# Side-chain choices in a nanobody against a Microvirga protein

The target is a putative oxidoreductase from Microvirga.

Target sequence: MASDPVETARAARERLVVRRRGLLDDIASMEKISIDDALDLKIVQDAIDVVDRSIEEEHAQRSRLYDAVDESGSEARPL

Starting nanobody, numbered sequentially along the chain: QVQLVESGGGLVQSGDSLRLSCTASGRISSIVFVGWYRQAPGKRRELVADILLAGSTDYADSVKGRFTISRDNTKDTVYLQMNSLKPEDTAVYYCNAIDVATAEEYWGKGTQVTVSS

Computed backbone of the complex, before any changes:
């Protein structure tokens, strides 16, 4: 069975969050922010936001499918 | 959709250098993070180095000063230059990438690096 898209997204998100913490620590420890670190902080934060939107959209899609299935009296899956 | 192919592993002697390559196929413009991991027999997989899209790098303490990660965006390739290799660097090295467009994490199949004393 293919990997659960939500679990795959959460794994990627966790790695991005850890890396963001590292960037913030590096920036806090420097007298001058590096241009690469500033750009990558924005890129990493944007990537986290995209991943979060994907997770929210997947949950919304599952809720709509669940409601439709519940009306038909077939399989019901709590959120 | 993204496939990662590692190359450059081999058998070398202590003190030698190797350069590993990780080339992404498919939709490459979406890759935001590329990391090198390694796993020795009986040990957990550990992060060795990573590089972000704009060029920020991070290294495990055990390889700082000896390994250098770099990215060639024109070739969609990330390199790990491994200098002053030690027997404890012996492991299977895996490339890992995160694709922002699909929110998916990809792993290569790995390349063996063996450092004899």
């Amino acid at each position: 069975m293919a990997s659960d898209p939500v679990e795959t997204a959460r794994a990627a998100r966790e790695r991005l969050v850890v890396r963001r913490r590292g960037l913030l620590d590096d920036i806090a420890s420097m007298e001058k922010i590096s241009i690469d670190d500033a750009l990558d902080l924005k890129i990493v934060q944007d990537a986290i936001d995209v991943v979060d939107r994907s997770i929210e959209e997947e949950h919304a899609q599952r809720s709509r499918l669940y409601d439709a299935v519940d009306e038909s009296g077939s399989e019901a899956r709590p959120l | 959709q993204v496939q990662l192919v590692e190359s450059g592993g081999g058998l070398v002697q202590s003190g030698d250098s190797l350069r590993l390559s990780c080339t992404a196929s498919g939709r490459i413009s979406s890759i935001v993070f590329v990391g090198w991991y390694r796993q020795a027999p009986g040990k957990r997989r550990e992060l060795v180095a990573d590089i972000l899209l704009a060029g920020s790098t991070d290294y495990a303490d055990s390889v700082k000063g000896r390994f250098t990660i770099s990215r060639d965006n024109t070739k969609d390739t990330v390199y790990l230059q491994m200098n002053s290799l030690k027997p404890e660097d012996t492991a299977v090295y895996y490339c890992n990438a995160i694709d922002v467009a699909t929110a998916e994490e990809y792993w290569g199949k790995g390349t063996q690096v063996t450092v004899s004393s």

All structures and binding effects here are model predictions, and experiments could show otherwise.

## The CDR2 loop

What does L52I do to a binder leucine in CDR2 that lies against target R19, L23, D40 and V44? It gives a predicted loss. Isoleucine reaches the same residues, but binder A54 stops packing against target D40, and binder I98 against target R15. Branching nearer the backbone may shift how the nanobody sits.

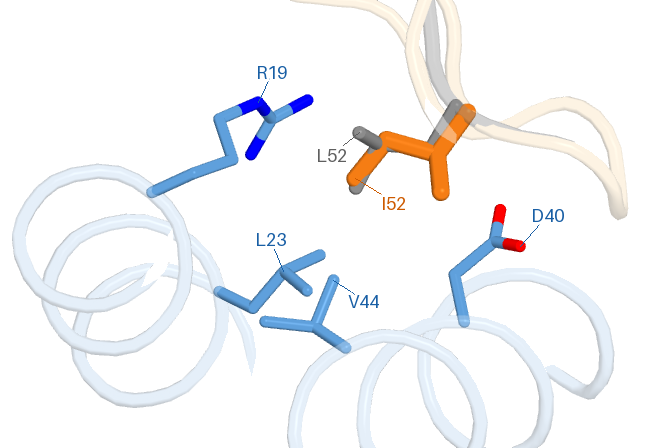
L52I beside target R19, L23, D40 and V44, with the old side chain gray, the new one orange and target residues blue. These views use one predicted model apiece and draw its polar contacts as dashes; a bond that most other predictions lack is treated as absent in the text.

Binder S56 hydrogen bonds to target D37, D40 and the backbone of D36. How does S56E fare? It is expected to reduce affinity greatly, and the model finds no reliable binding arrangement. Glutamate probably crowds the site and brings negative charge to the aspartates where a small hydroxyl donor sat.

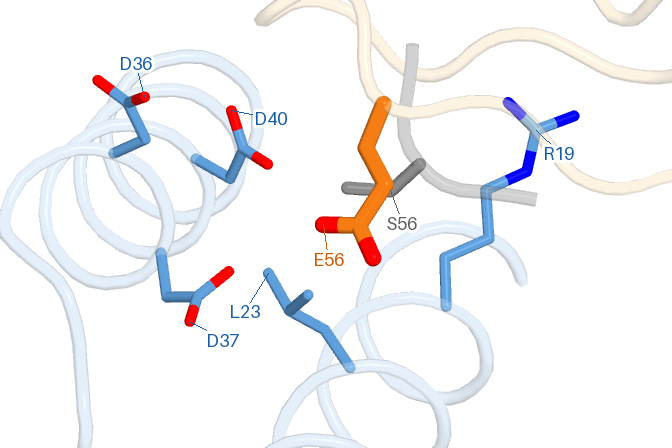
S56E with target D36, D37 and D40.

What if L52M, at the same leucine, is paired with A103V, at a CDR3 alanine touching target V51? The pair is predicted to be deleterious. Methionine keeps the leucine's partners and valine adds target A9, but binder F33 loses target R19. Either substitution could be responsible.

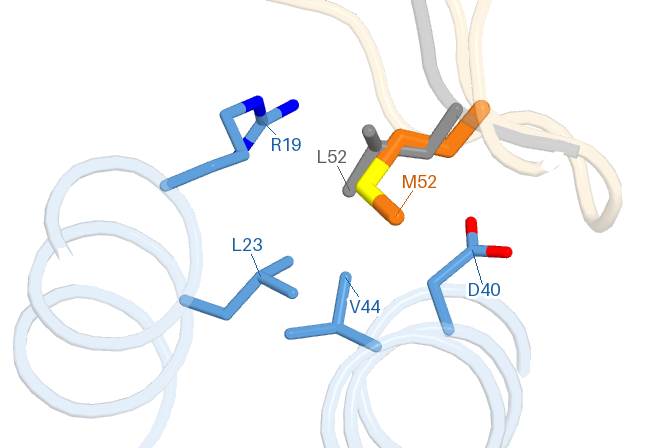
L52M with target R19, L23, D40 and V44.

## CDR3 and the target's N-terminal helix

Binder I98 rests against target A12, R15 and L16. What follows from I98G? Affinity is expected to fall, and the complex cannot be modelled with confidence. Glycine likely leaves a gap where nonpolar bulk covered the helix, and may also loosen the loop.

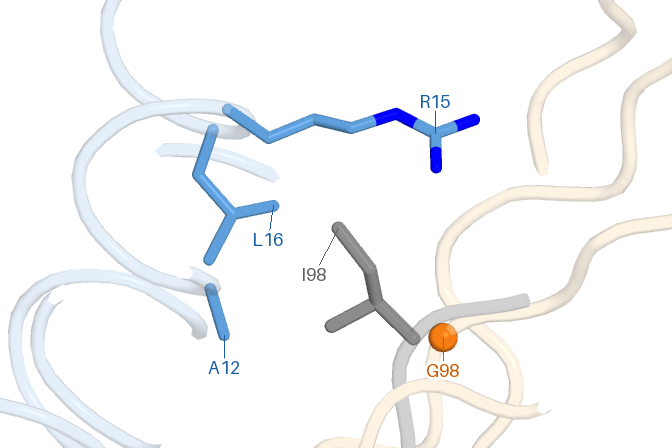
I98G with target A12, R15 and L16.

How does L52I behave alongside E104V, at a CDR3 glutamate with no stable target contact? The result is a predicted loss. Valine finds no partner either, while I52 keeps the leucine's contacts. Binder I98 again loses target R15, as with L52I alone, so the isoleucine is the likelier cause.

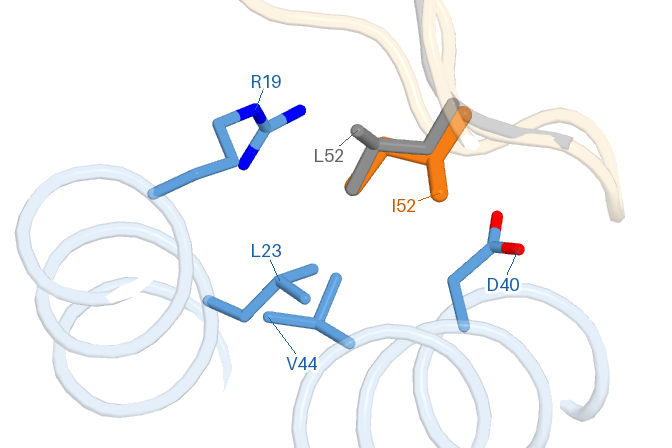
L52I with target R19, L23, D40 and V44.

Binder D58 in CDR2 grazes target R19, and binder E105 forms a salt bridge with target R15. What do D58N and E105D do together? They are predicted to be neutral. N58 lies against target R19, and D105 keeps the bridge while adding target A12. The shorter acid seems able to serve the same role, but the starting design remains the best so far.

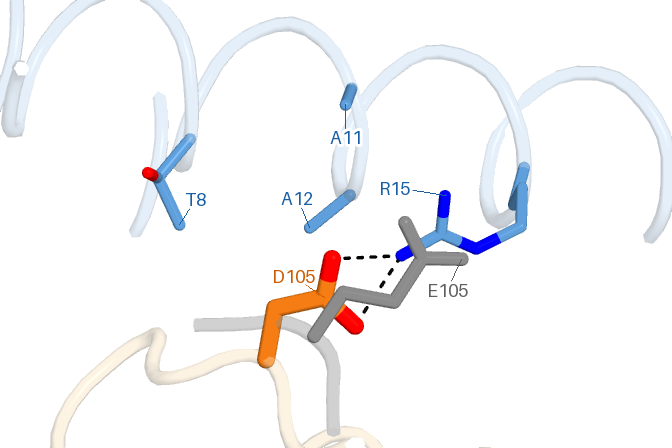
E105D with target T8, A11, A12 and R15.

Neither I28 in the binder's CDR1 nor its E104 touches the target steadily. What comes of I28T with E104Q? This is a predicted gain, and both are carried forward. T28 stays off the interface and Q104 meets target T8, although binder V100 loses target V50. An uncharged amide may suit this end of the helix, but neither substitution is tested alone.

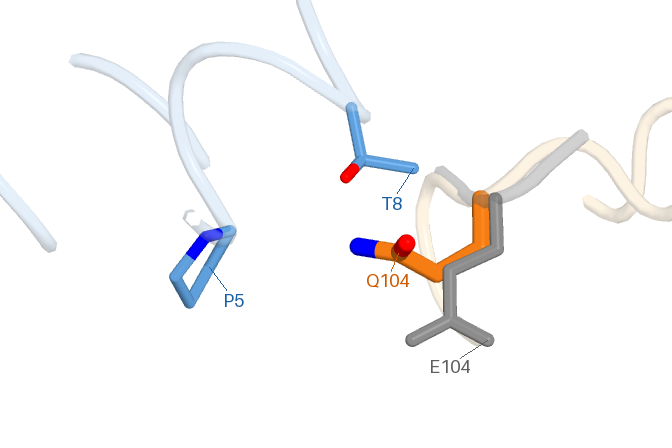
E104Q with target P5 and T8.

Binder L53 touches target I43 and hydrogen bonds through its backbone to target D40, while binder N96 only brushes target R15. What is the effect of L53I with N96Y? The pair is expected to enhance affinity, and both are kept. I53 preserves the leucine's contacts. Binder Y96 and framework L47 now lie against target R15, binder Y37 no longer packs there, and binder Q104 trades packing for a hydrogen bond with target T8. An aromatic ring can cover arginine's flat charged group, which plausibly helps, though the credit cannot be divided.

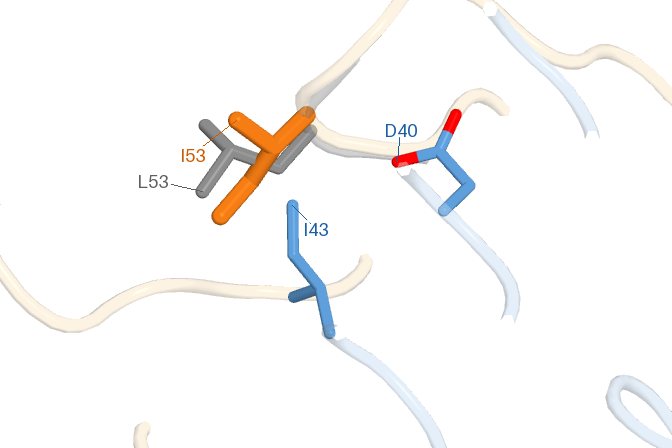
L53I with target D40 and I43.

## Around target I43 and R19

Binder I53 now holds the contacts with target D40 and I43. What does I53R change? It is predicted to be beneficial and joins the best design so far. The contacts stay the same, so they do not explain the gain. Arginine's hydrocarbon stem may cover target I43 while its charge complements the acidic surface nearby.

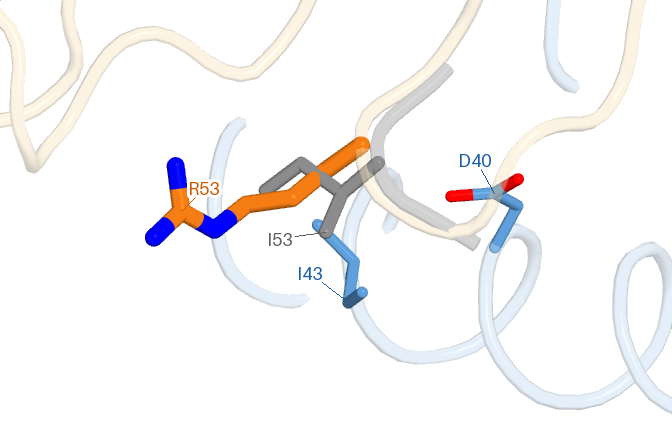
I53R with target D40 and I43.

Binder V32 in CDR1 also touches target I43. What happens when V32R is combined with R53K, its neighbor over I43 and D40? A large loss is predicted, with no dependable bound structure. Lysine conserves the charge at 53, so a long, charged residue in valine's nonpolar spot is the stronger suspect, though this is not isolated.

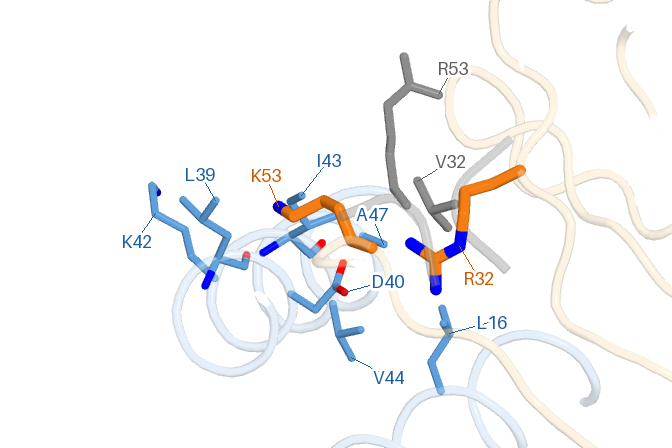
V32R and R53K laid onto the earlier design's pose, near target L39, D40, I43 and V44.

Binder A54 sits against target L39 and D40, its backbone bonded to D40, and binder Y96 covers target R15. How do A54H and Y96W fare? They are expected to reduce affinity sharply. H54 adds target D36 and W96 still meets R15, but binder F33 and L47 lose R15, and binder S56 loses its bond to the D36 backbone. Despite new contacts elsewhere, one or both larger rings seem to disturb the fit.

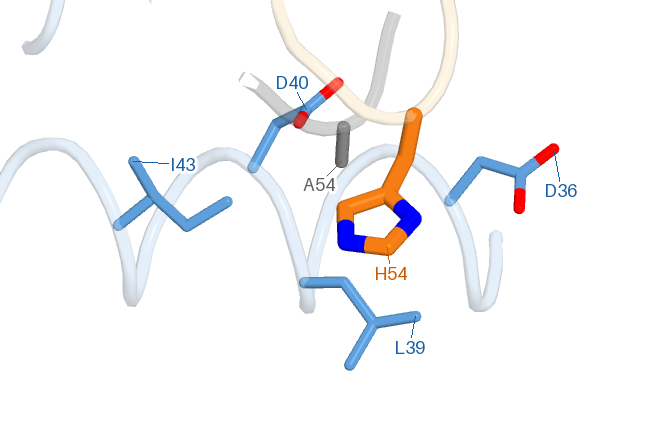
A54H with target D36, L39, D40 and I43.

Binder F33 lies across target R15 and R19, and binder L52 now touches target R19, L23 and D40. What about F33W with L52I? The pair is predicted to be strongly deleterious, and its placement on the target is uncertain. L52I already brought a predicted loss alone, and tryptophan may add crowding between the arginines.

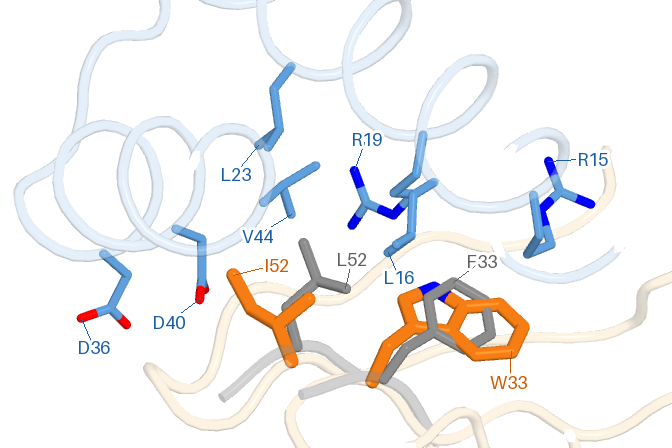
L52I and F33W laid onto the earlier design's pose, near target R15, R19, L23 and D40.

What does D58R do at the binder aspartate that skims target R19? It produces a large predicted loss. R58 presses against R19, bringing like charges together, and repulsion is the likely cause. Binder T57 loses its backbone bond to R19 and binder L47 leaves target R15, although binder E105 and W107 gain contacts with R15.

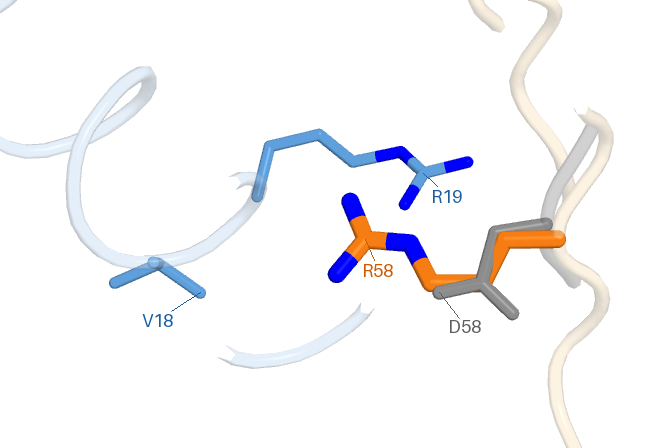
D58R with target V18 and R19.

And what of D58Q at that aspartate, together with V32M at the valine touching target I43? Affinity is expected to drop steeply. M32 extends to target V44 and Q58 lies against target R19, yet binder T57 again loses its bond to R19, and binder F33 and L47 lose target R15. Since asparagine was tolerated at 58 in an earlier pair, length may matter there as well as charge, but methionine could also be responsible.

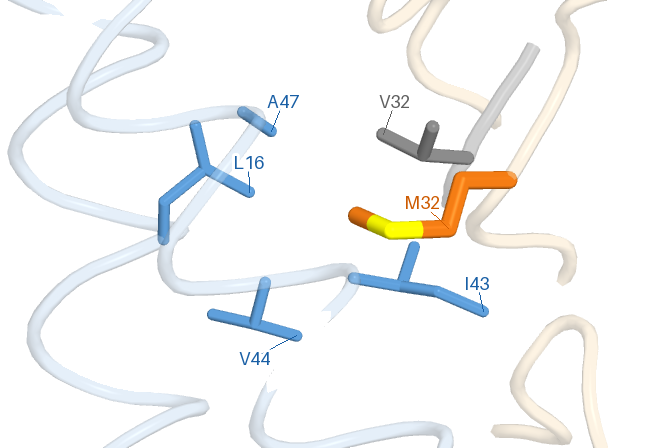
V32M with target L16, I43, V44 and A47.

## The CDR2 and CDR3 turns

Binder A103 touches target V51. What does A103T bring? It is predicted to be neutral and is not kept. Threonine retains V51 and also reaches target S54, suggesting that this edge has room for a slightly larger residue but offers little in return.

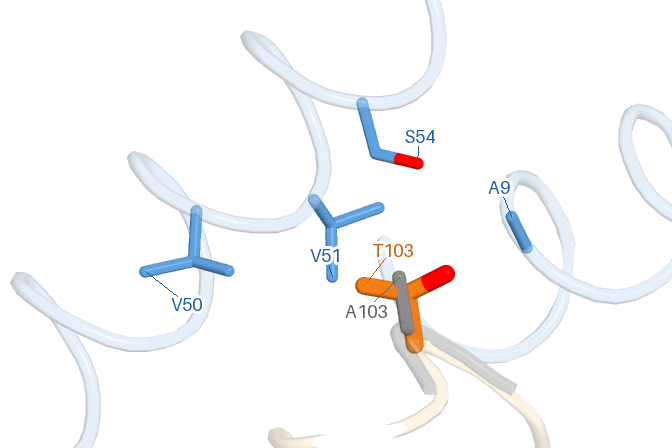
A103T with target A9, V50, V51 and S54.

How does S56Q affect the binder serine bonded to target D36, D37 and D40? It is expected to reduce affinity greatly, leaving no trustworthy binding geometry. Glutamine is uncharged yet fares like glutamate, so charge alone cannot explain both results. The site probably needs serine's short reach.

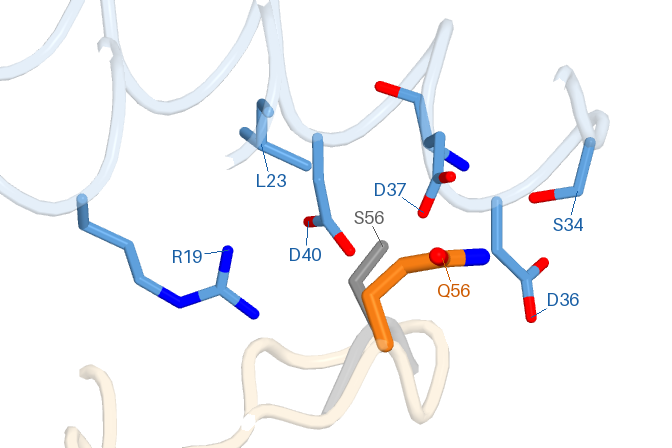
S56Q laid onto the earlier design's pose, near target D36, D37 and D40.

Binder R53 contacts target D40 and I43, and binder Y96 covers target R15. What follows from R53Y with Y96V? The design shows a predicted loss. Y53 keeps the same contacts, but V96 hardly reaches R15. Binder L47 loses R15 as Y37 regains it, and binder F33 loses target R19. Removing the charge at 53, the ring at 96, or both may account for the result.

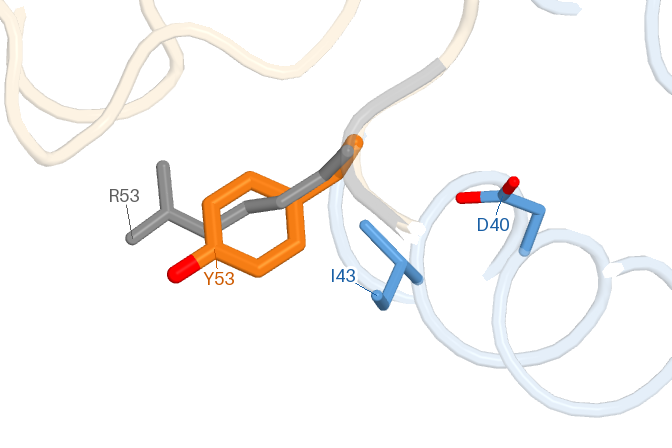
R53Y with target D40 and I43.

With Y96 and R53 present, what does I98G do at the isoleucine against target A12, R15 and L16? This time the predicted loss is large, again without a well-defined complex. The substitutions gathered so far apparently cannot replace this nonpolar anchor.

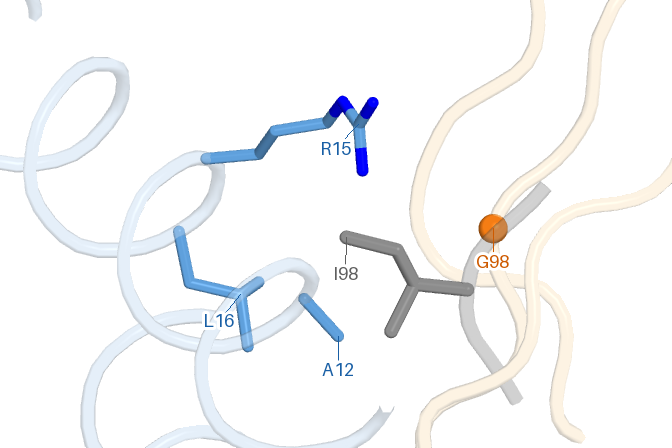
I98G with target A12, R15 and L16.

Binder G55 bonds through its backbone to target D40, and binder V100 touches target A47. How do G55R and V100R fare together? They are predicted to be highly deleterious, and the model cannot place the nanobody reliably. Arginine could distort the glycine turn or fit poorly at valine's small nonpolar contact, and the two effects cannot be separated.

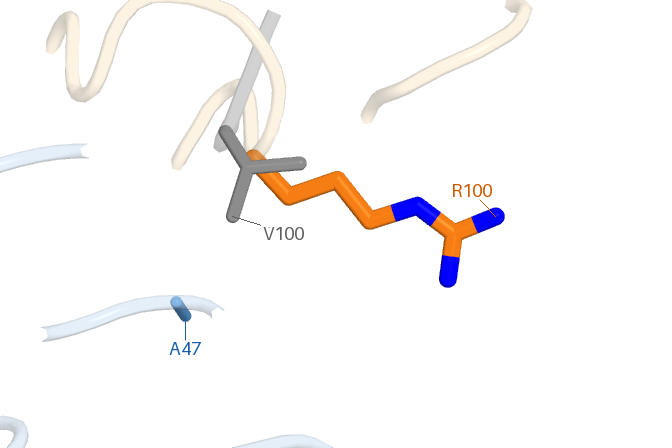
V100R laid onto the earlier design's pose, near target A47.

## The whole interface

The best design overall carries I28T, L53R, N96Y and E104Q. It has a confidently modelled interface and a large predicted gain over the starting nanobody.

Final sequence: QVQLVESGGGLVQSGDSLRLSCTASGRTSSIVFVGWYRQAPGKRRELVADILRAGSTDYADSVKGRFTISRDNTKDTVYLQMNSLKPEDTAVYYCYAIDVATAQEYWGKGTQVTVSS

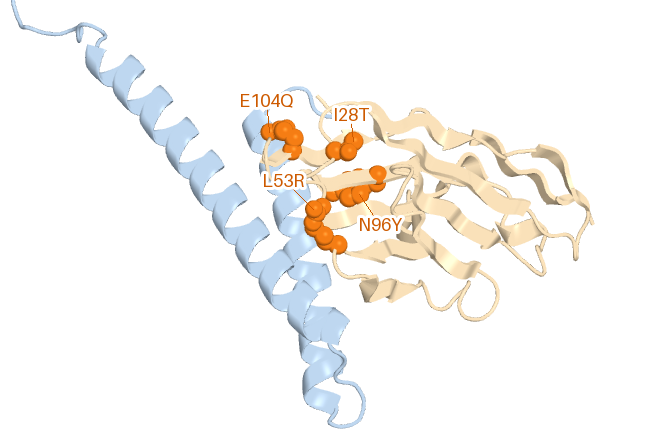
The final complex, with the target pale blue, the binder pale orange and side chains that differ from the start as orange spheres.

Against target D36, D37 and D40, the predictions favor a compact CDR2 turn, with binder A54, G55 and S56 donating backbone hydrogen bonds to D40 and serine supplying a short hydroxyl. Beside it, they favor leucine at binder position 52 and arginine at 53, with valine at 32 against target I43.

Around target R15 and R19, the favored binder has aromatic F33 and Y96, nonpolar I98 and L47, a salt bridge from D50 to R19 and a backbone bond from T57 to R19. Small binder residues V100 and A103 meet target A47 and V51, while binder Q104 ends up bonded to the backbone of target P5. Support for Y96, Q104 and T28 comes only from paired substitutions.

The predictions argue against lengthening binder S56, removing the I98 side chain, swapping L52 for isoleucine or placing positive charge at 58 beside target R19. Larger residues at binder positions 32, 33, 54, 55 and 100 also warrant caution, although each appears only in a pair. Throughout, preserving the fit around target D40, R15 and R19 appears to matter more than reaching additional residues.